# Fitting a nanobody to an acidic helical surface

A surface that mixes carboxylates with exposed hydrocarbon poses a chemical problem: a binder must cover the greasy groups without stranding the charged ones away from water. The target here, a bacterial acyl carrier protein, presents such a surface, mostly along its helices. All structures and outcomes below are computer predictions, and real binding may differ.

Target sequence: MNDQMSLSNEIQTKVNDLFIKGFEIPSEKLTPTASLYEDLGLDSLDAVDMLVHLEETFKIKVDGERLMEVRTLQNVYDLVAEVARNAGSETVAQHAPALTANV

Starting nanobody: QVQLVESGGGLVQAGGSLRLSCAASGRTSSINVMGWFRQAPGKEREFVAAIAWEDGGTYYADSVKGRFTISRDNAKNTVYLQMNSLKPEDTAVYYCAALVRRSDGSNPRARDRYWGQGTQVTVSS

Backbone model:
């Protein structure tokens, strides 16, 4: 019933975990409108590292041109969600142990 | 610790080519991404190209697409930047950079960034 919300929560949780642990960004800075470059202090090399990690985590492949369009944390969540929806014949069937979450 | 050493810079006429190298040493098994940035006098440092270490995926700034190619030699822990069709606006100090997984126990998922010393590329008209 809430497969869309489970994927959304999983995406936010795993993206935020990468930012907190991988890039050592304080969790209080992780707001949807935060700019990756200006607010969170990342650069394009960090963005590539992030993308590769997210591709492995979610078993997706993202066009590098899409990465260059990303500016905010919400853009990251939306990019992963869009690509994950498009990749599956069953939205989350290939994401074991995919979890469901609510809106 | 990772150390990065660039080479291959120099003076070249517009339309010419150069190949930059960046040799990595130290904890090279923990490299996630390597890439190139450049900085012209009076300008901010800008991204040029990157290569993901595991899968070899490549990424380019719009200003260099079609002219520059990043590649790697895993046996030598070296990345290359082949620069073709050079223009005067490509004149800059080119810096190699790497993101490396931290090996200490406090936060082994953290990425540490390392920079090379830079190599000058000058493109004359």

Numbering runs sequentially along each chain and follows no antibody scheme. Each step makes one mutation in the best design so far and is compared with that design. Mutated residues always belong to the binder.

## The face from D43 to M68

In CDR2, Y59 lies against the target's V48, L51, G64 and L67. What does Y59V do? It ranks far lower. Valine keeps V48 and G64 and reaches M68, but loses L51 and L67. In this design, the ring's wider reach probably matters.

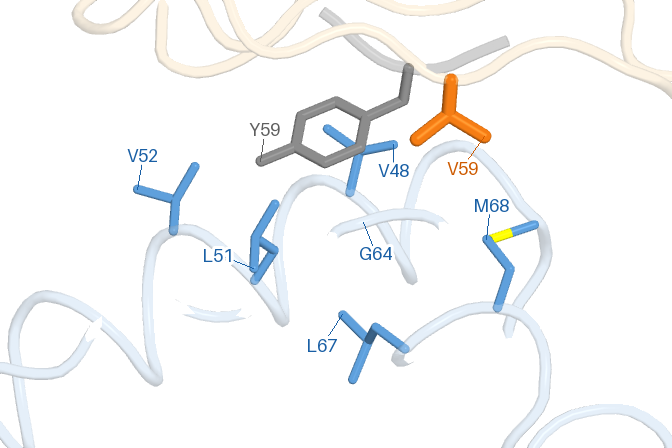
Y59V beside target V48, L51, G64, L67 and M68, with the old side chain gray, the new one orange and the target blue. Only one of the repeated predictions is pictured each time, with dashes for its possible hydrogen bonds; the text counts only contacts that most of the models share.

How does Y59T fare in place of the same tyrosine and its nonpolar contacts? The calculation strongly disfavors it. Threonine touches only target V48, and a short, partly polar side chain seems to leave too much of the patch bare.

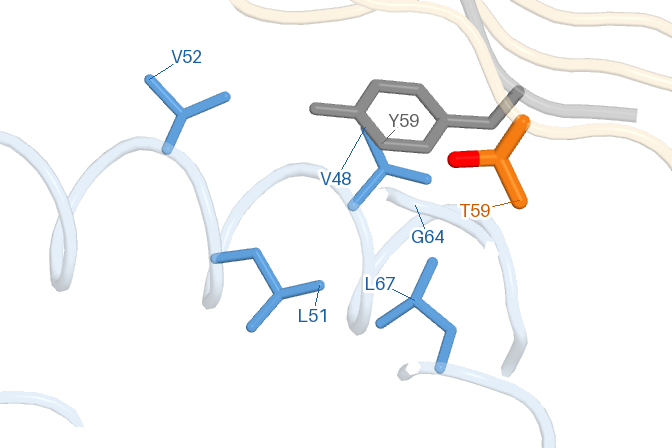
Y59T with target V48, L51, G64 and L67.

L99 in CDR3 rests on target L45, D46 and D49. What follows from L99P? The modelled interaction gets weaker. Proline retains L45 and D49, but the binder shifts, losing the hydrogen bond from N107 to the target's K21 backbone and the salt bridge from R109 to target D17. Proline's restricted backbone may disturb the loop.

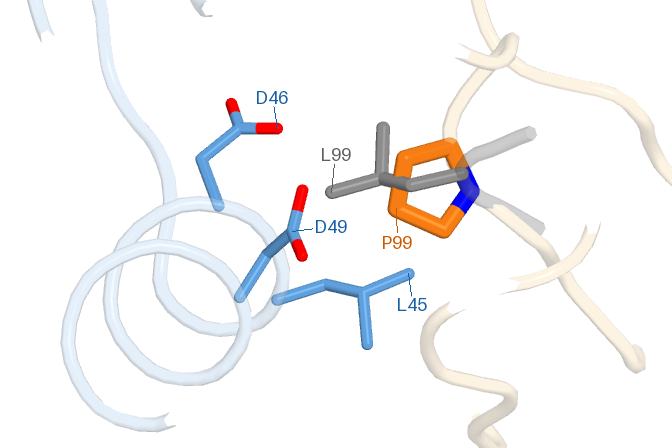
L99P with target L45, D46 and D49.

N32 in CDR1 hydrogen-bonds to target D49. What is the effect of N32D? This design is expected to be a weaker binder. The shape hardly changes, but a hydrogen-bond donor becomes a negative charge beside D49, so repulsion is the likely cause.

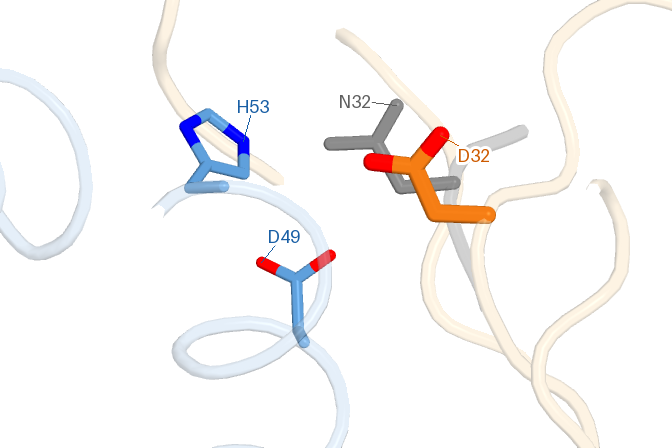
N32D near target D49 and H53.

R113 in CDR3 forms salt bridges with target D43 and D46 and leans on L45. Where does R113N rank? It falls far lower. Asparagine only grazes L45, and the binder moves. Its R111 picks up D46, apparently too little to replace a long, positive side chain serving both aspartates.

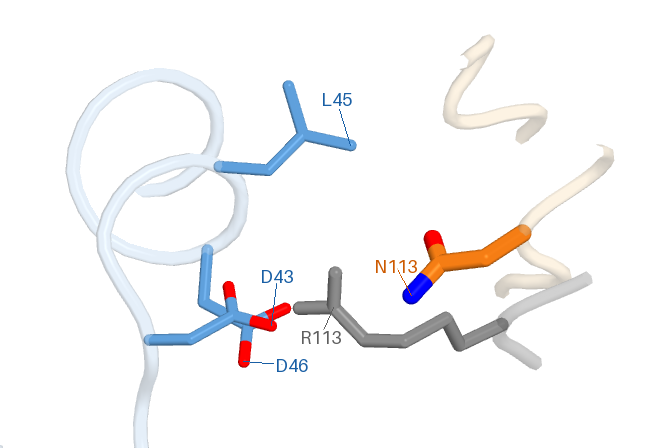
R113N with target D43, L45 and D46.

Y59 still spans target V48, L51, G64 and L67. What about Y59L? It ranks lower, though the drop is smaller than with valine or threonine. Leucine contacts V48 and M68, and the binder's N32 and D55 lose their polar links to the target. Its greater bulk may stand in partly for the ring.

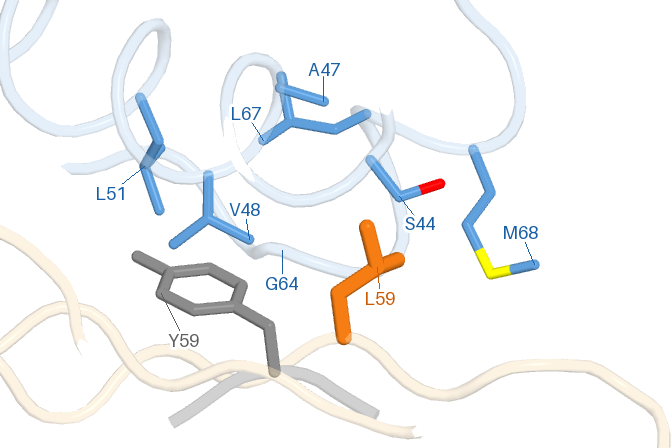
Y59L with target V48, L51, L67 and M68.

G35 in CDR1 has only a glancing contact with target L45. What happens with G35T? The modelled interaction gets much weaker. Threonine brushes L45 and V48, while the binder shifts and its V33 comes away from L45 and D49. There is probably little room here for a side chain.

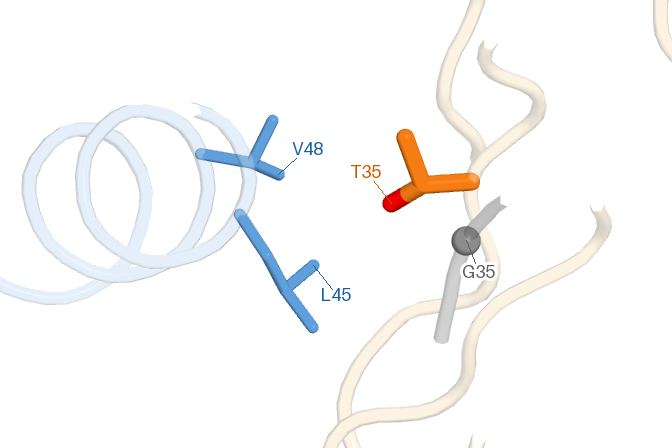
G35T beside target L45 and V48.

## The patch around K21

R109 in CDR3 forms a salt bridge with target D17 and lies against K21, another positive residue. What does R109Y bring? The calculation favors it, and it is carried forward in the best design so far. Tyrosine lies on target D17, L18, K21 and H53. Elsewhere, binder R101 gains a salt bridge to target E56, while contacts with target E24 disappear. Broader packing and relief from repulsion by K21 plausibly outweigh the lost pairing with D17.

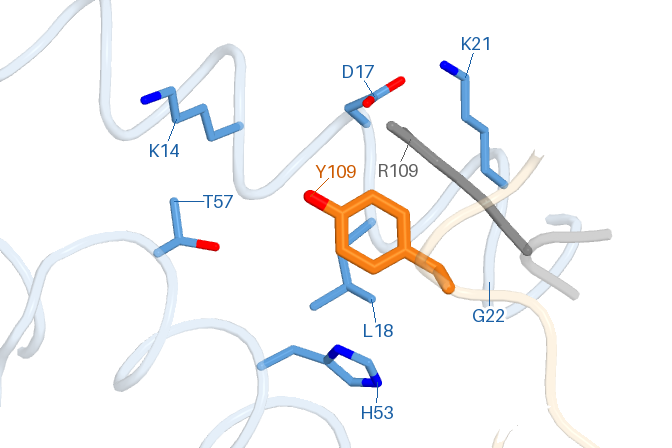
R109Y with target D17, L18, K21 and H53.

With Y109 on target D17, L18, K21 and H53, what does Y109F change? The ranking is about level, and tyrosine stays. Phenylalanine touches the same residues, suggesting that the ring does the work and the hydroxyl adds little.

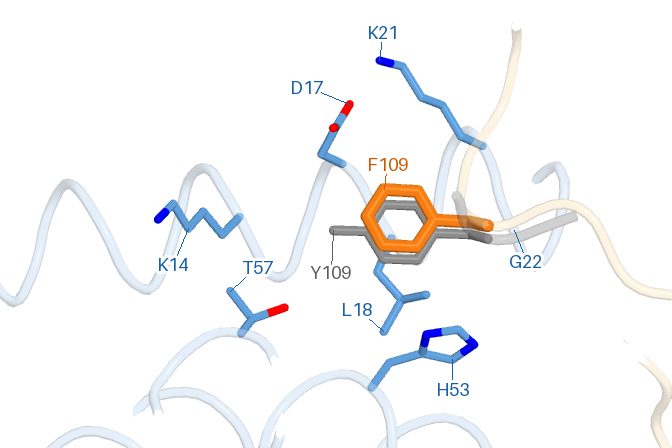
Y109F with target D17, L18, K21 and H53.

## Around V48 and D49

V33 in CDR1 nestles against target L45, V48 and D49. How does V33F compare? It is expected to be a much weaker binder. Phenylalanine keeps only V48, the binder is displaced, and its N32 loses the hydrogen bond to D49. The ring looks too large for the space that valine fills.

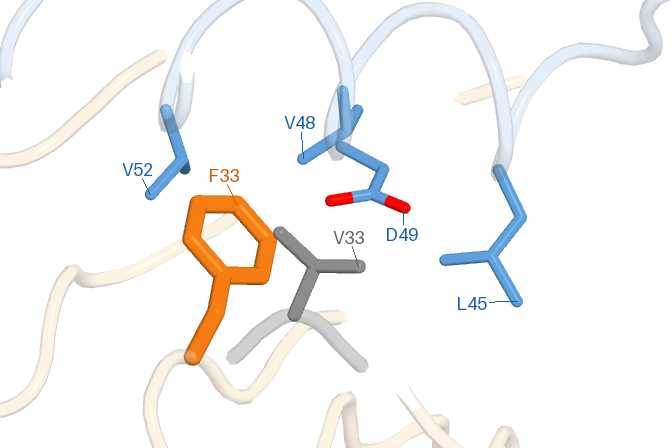
V33F with target L45, V48 and D49.

In the best design so far, L99 touches target L45 and D49. What comes of L99I? The modelled interaction gets stronger, and I99 joins Y109 in the design carried forward. Isoleucine has the same partners, so its own contacts do not explain the gain. Binder N107 now packs against target K21, and R111 hydrogen-bonds to the target's G22 backbone, although binder K65 loses its salt bridge to target E65. Branching next to the backbone may help set the shape of CDR3.

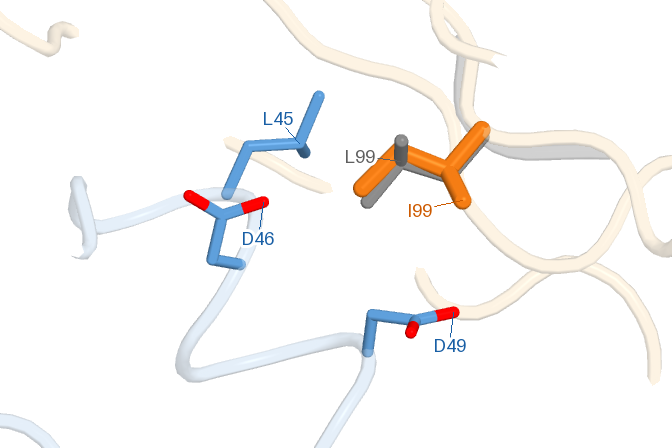
L99I with target L45, D46 and D49.

N32 now touches target V52 as well as hydrogen-bonding to D49. How is N32R judged? The calculation has no clear preference, so asparagine remains. Arginine forms salt bridges with target D49 and E56 and a hydrogen bond with H53. However, binder R101 loses E56 and V33 loses V48, so the gains and losses may cancel.

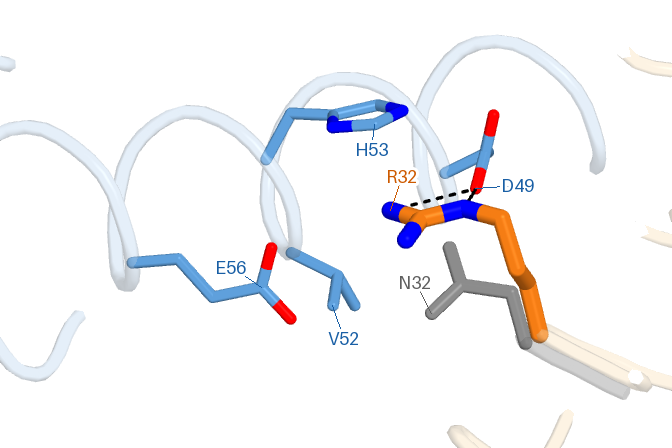
N32R with target D49, V52, H53 and E56.

I99 sits on target L45 and D49. What is the result of I99T? It ranks about the same, and isoleucine is kept. Threonine holds both contacts and adds a hydrogen bond to D49, while binder R111 loses its bond to the G22 backbone. Both residues branch next to the backbone, which supports the idea that shape matters here.

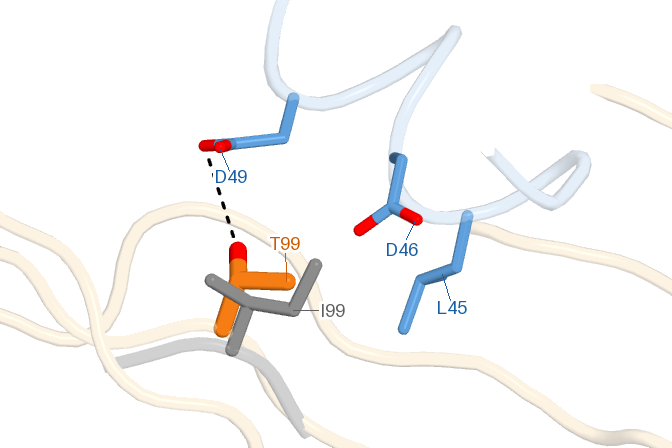
I99T with target L45, D46 and D49.

Y59 continues to cover target V48, L51, G64 and L67. What does Y59V do in a design carrying I99 and Y109? This time the modelled interaction is essentially unchanged, and tyrosine is retained. Valine contacts V48, G64 and M68 just as before, so local contacts do not explain the difference. The altered CDR3 may make the binder less dependent on this patch.

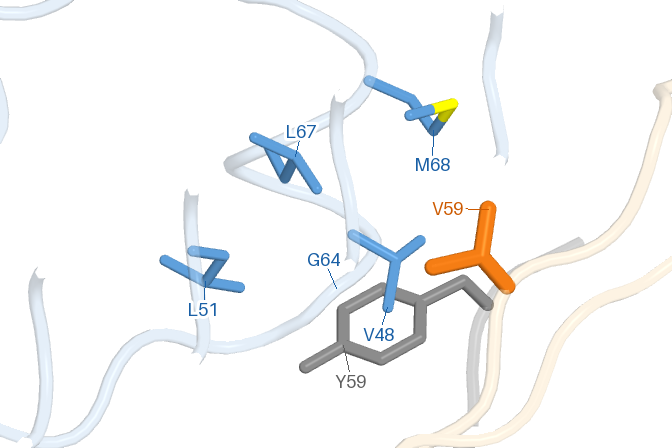
Y59V with target V48, L51, G64, L67 and M68.

Returning to I99 and its contacts with target L45 and D49, how does I99K do? It is disfavored by the calculation. Lysine keeps those contacts and forms salt bridges with D46 and D49, but binder N107 lets go of K21 and R111 loses its bond to the G22 backbone. The long, charged side chain may unsettle CDR3 near aspartates that arginines already serve.

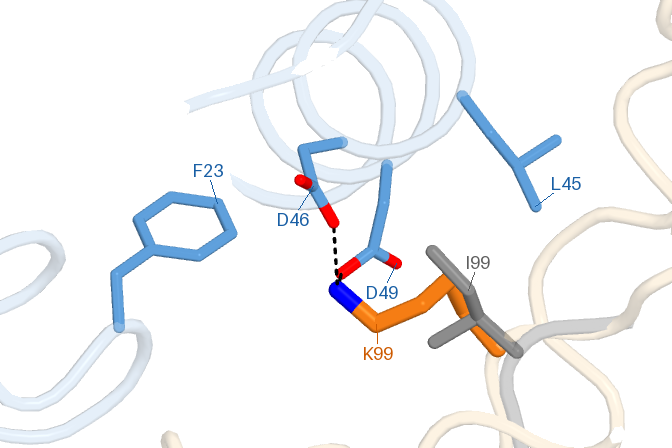
I99K with target L45, D46 and D49.

## The G22 edge and the L45 contact

R111 in CDR3 packs against target G22 and F23, hydrogen-bonds to H53 and the G22 backbone, and forms a salt bridge with D49. What follows from R111Y? The design ranks far lower. Tyrosine preserves the packing on G22 and F23 but none of the polar links, which probably account for much of arginine's value.

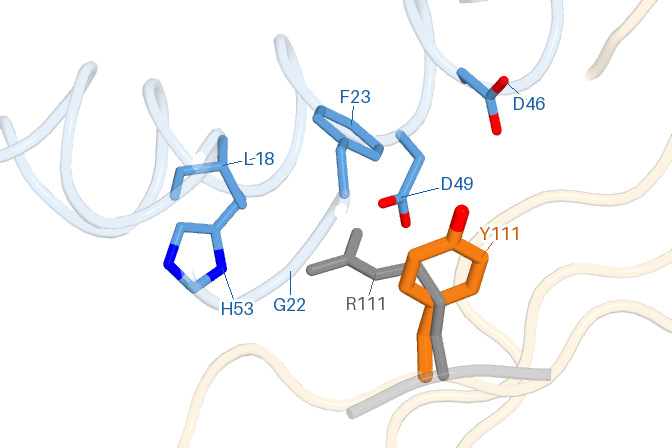
R111Y with target G22, F23, D49 and H53.

G35 still just skims target L45. What is the effect of G35L? A much weaker binder is expected. Leucine does pack on L45 and V48, but the binder shifts, its N32 losing D49 and V52 and its V33 losing L45. As with threonine, the added bulk seems to push neighboring residues off their partners.

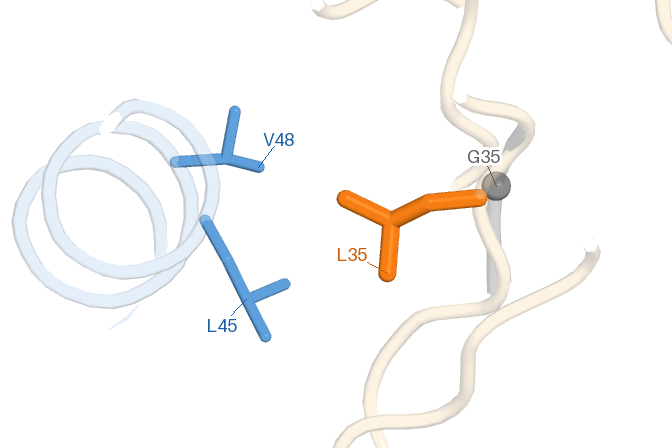
G35L beside target L45 and V48, with the old binder laid onto the new pose.

How does R111F fare, replacing the arginine that links target G22, F23, D49 and H53? The modelled interaction gets weaker. Phenylalanine touches only G22 and, like tyrosine, cannot pair with the charge on D49. The contacts do not explain why it suffers less than tyrosine.

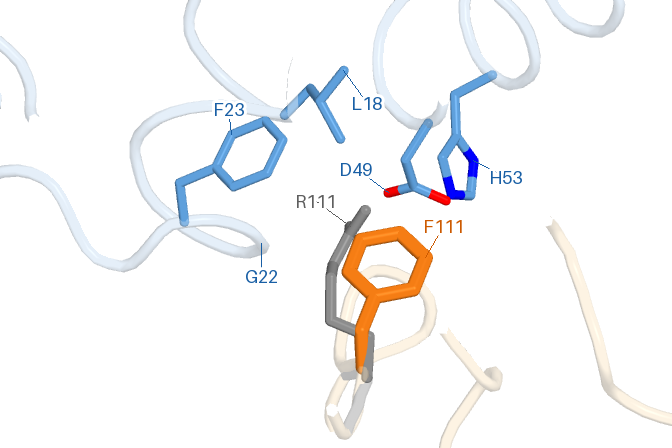
R111F with target G22, F23, D49 and H53.

## The whole interface

The best design overall carries L99I/R109Y. It ranks higher than the start, and its interface is predicted with confidence.

Final nanobody: QVQLVESGGGLVQAGGSLRLSCAASGRTSSINVMGWFRQAPGKEREFVAAIAWEDGGTYYADSVKGRFTISRDNAKNTVYLQMNSLKPEDTAVYYCAAIVRRSDGSNPYARDRYWGQGTQVTVSS

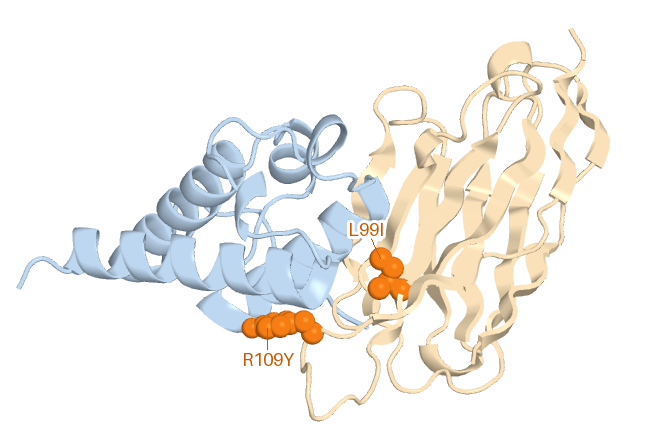
The final complex, with the target pale blue, the binder pale orange and the side chains changed by L99I/R109Y as orange spheres.

The predictions favor arginines at binder positions 111 and 113, meeting target D49 and the D43/D46 pair. Positive charge does not help everywhere: it brings no gain at 32 and ranks lower at 99. Beside target K21, position 109 does better with an aromatic ring, either tyrosine or phenylalanine.

Around target L45, V48 and D49, the predictions favor a compact fit: glycine at binder position 35, valine at 33, isoleucine or threonine at 99, and a hydrogen-bond donor such as asparagine or arginine at 32. Tyrosine at 59 is the safest cover for the patch from target V48 to L67, although valine matches it once I99 and Y109 are present.

The predictions argue against added bulk at binder positions 33 and 35, proline or lysine at 99, a negative charge facing target D49, and giving up the charge of R111 or R113.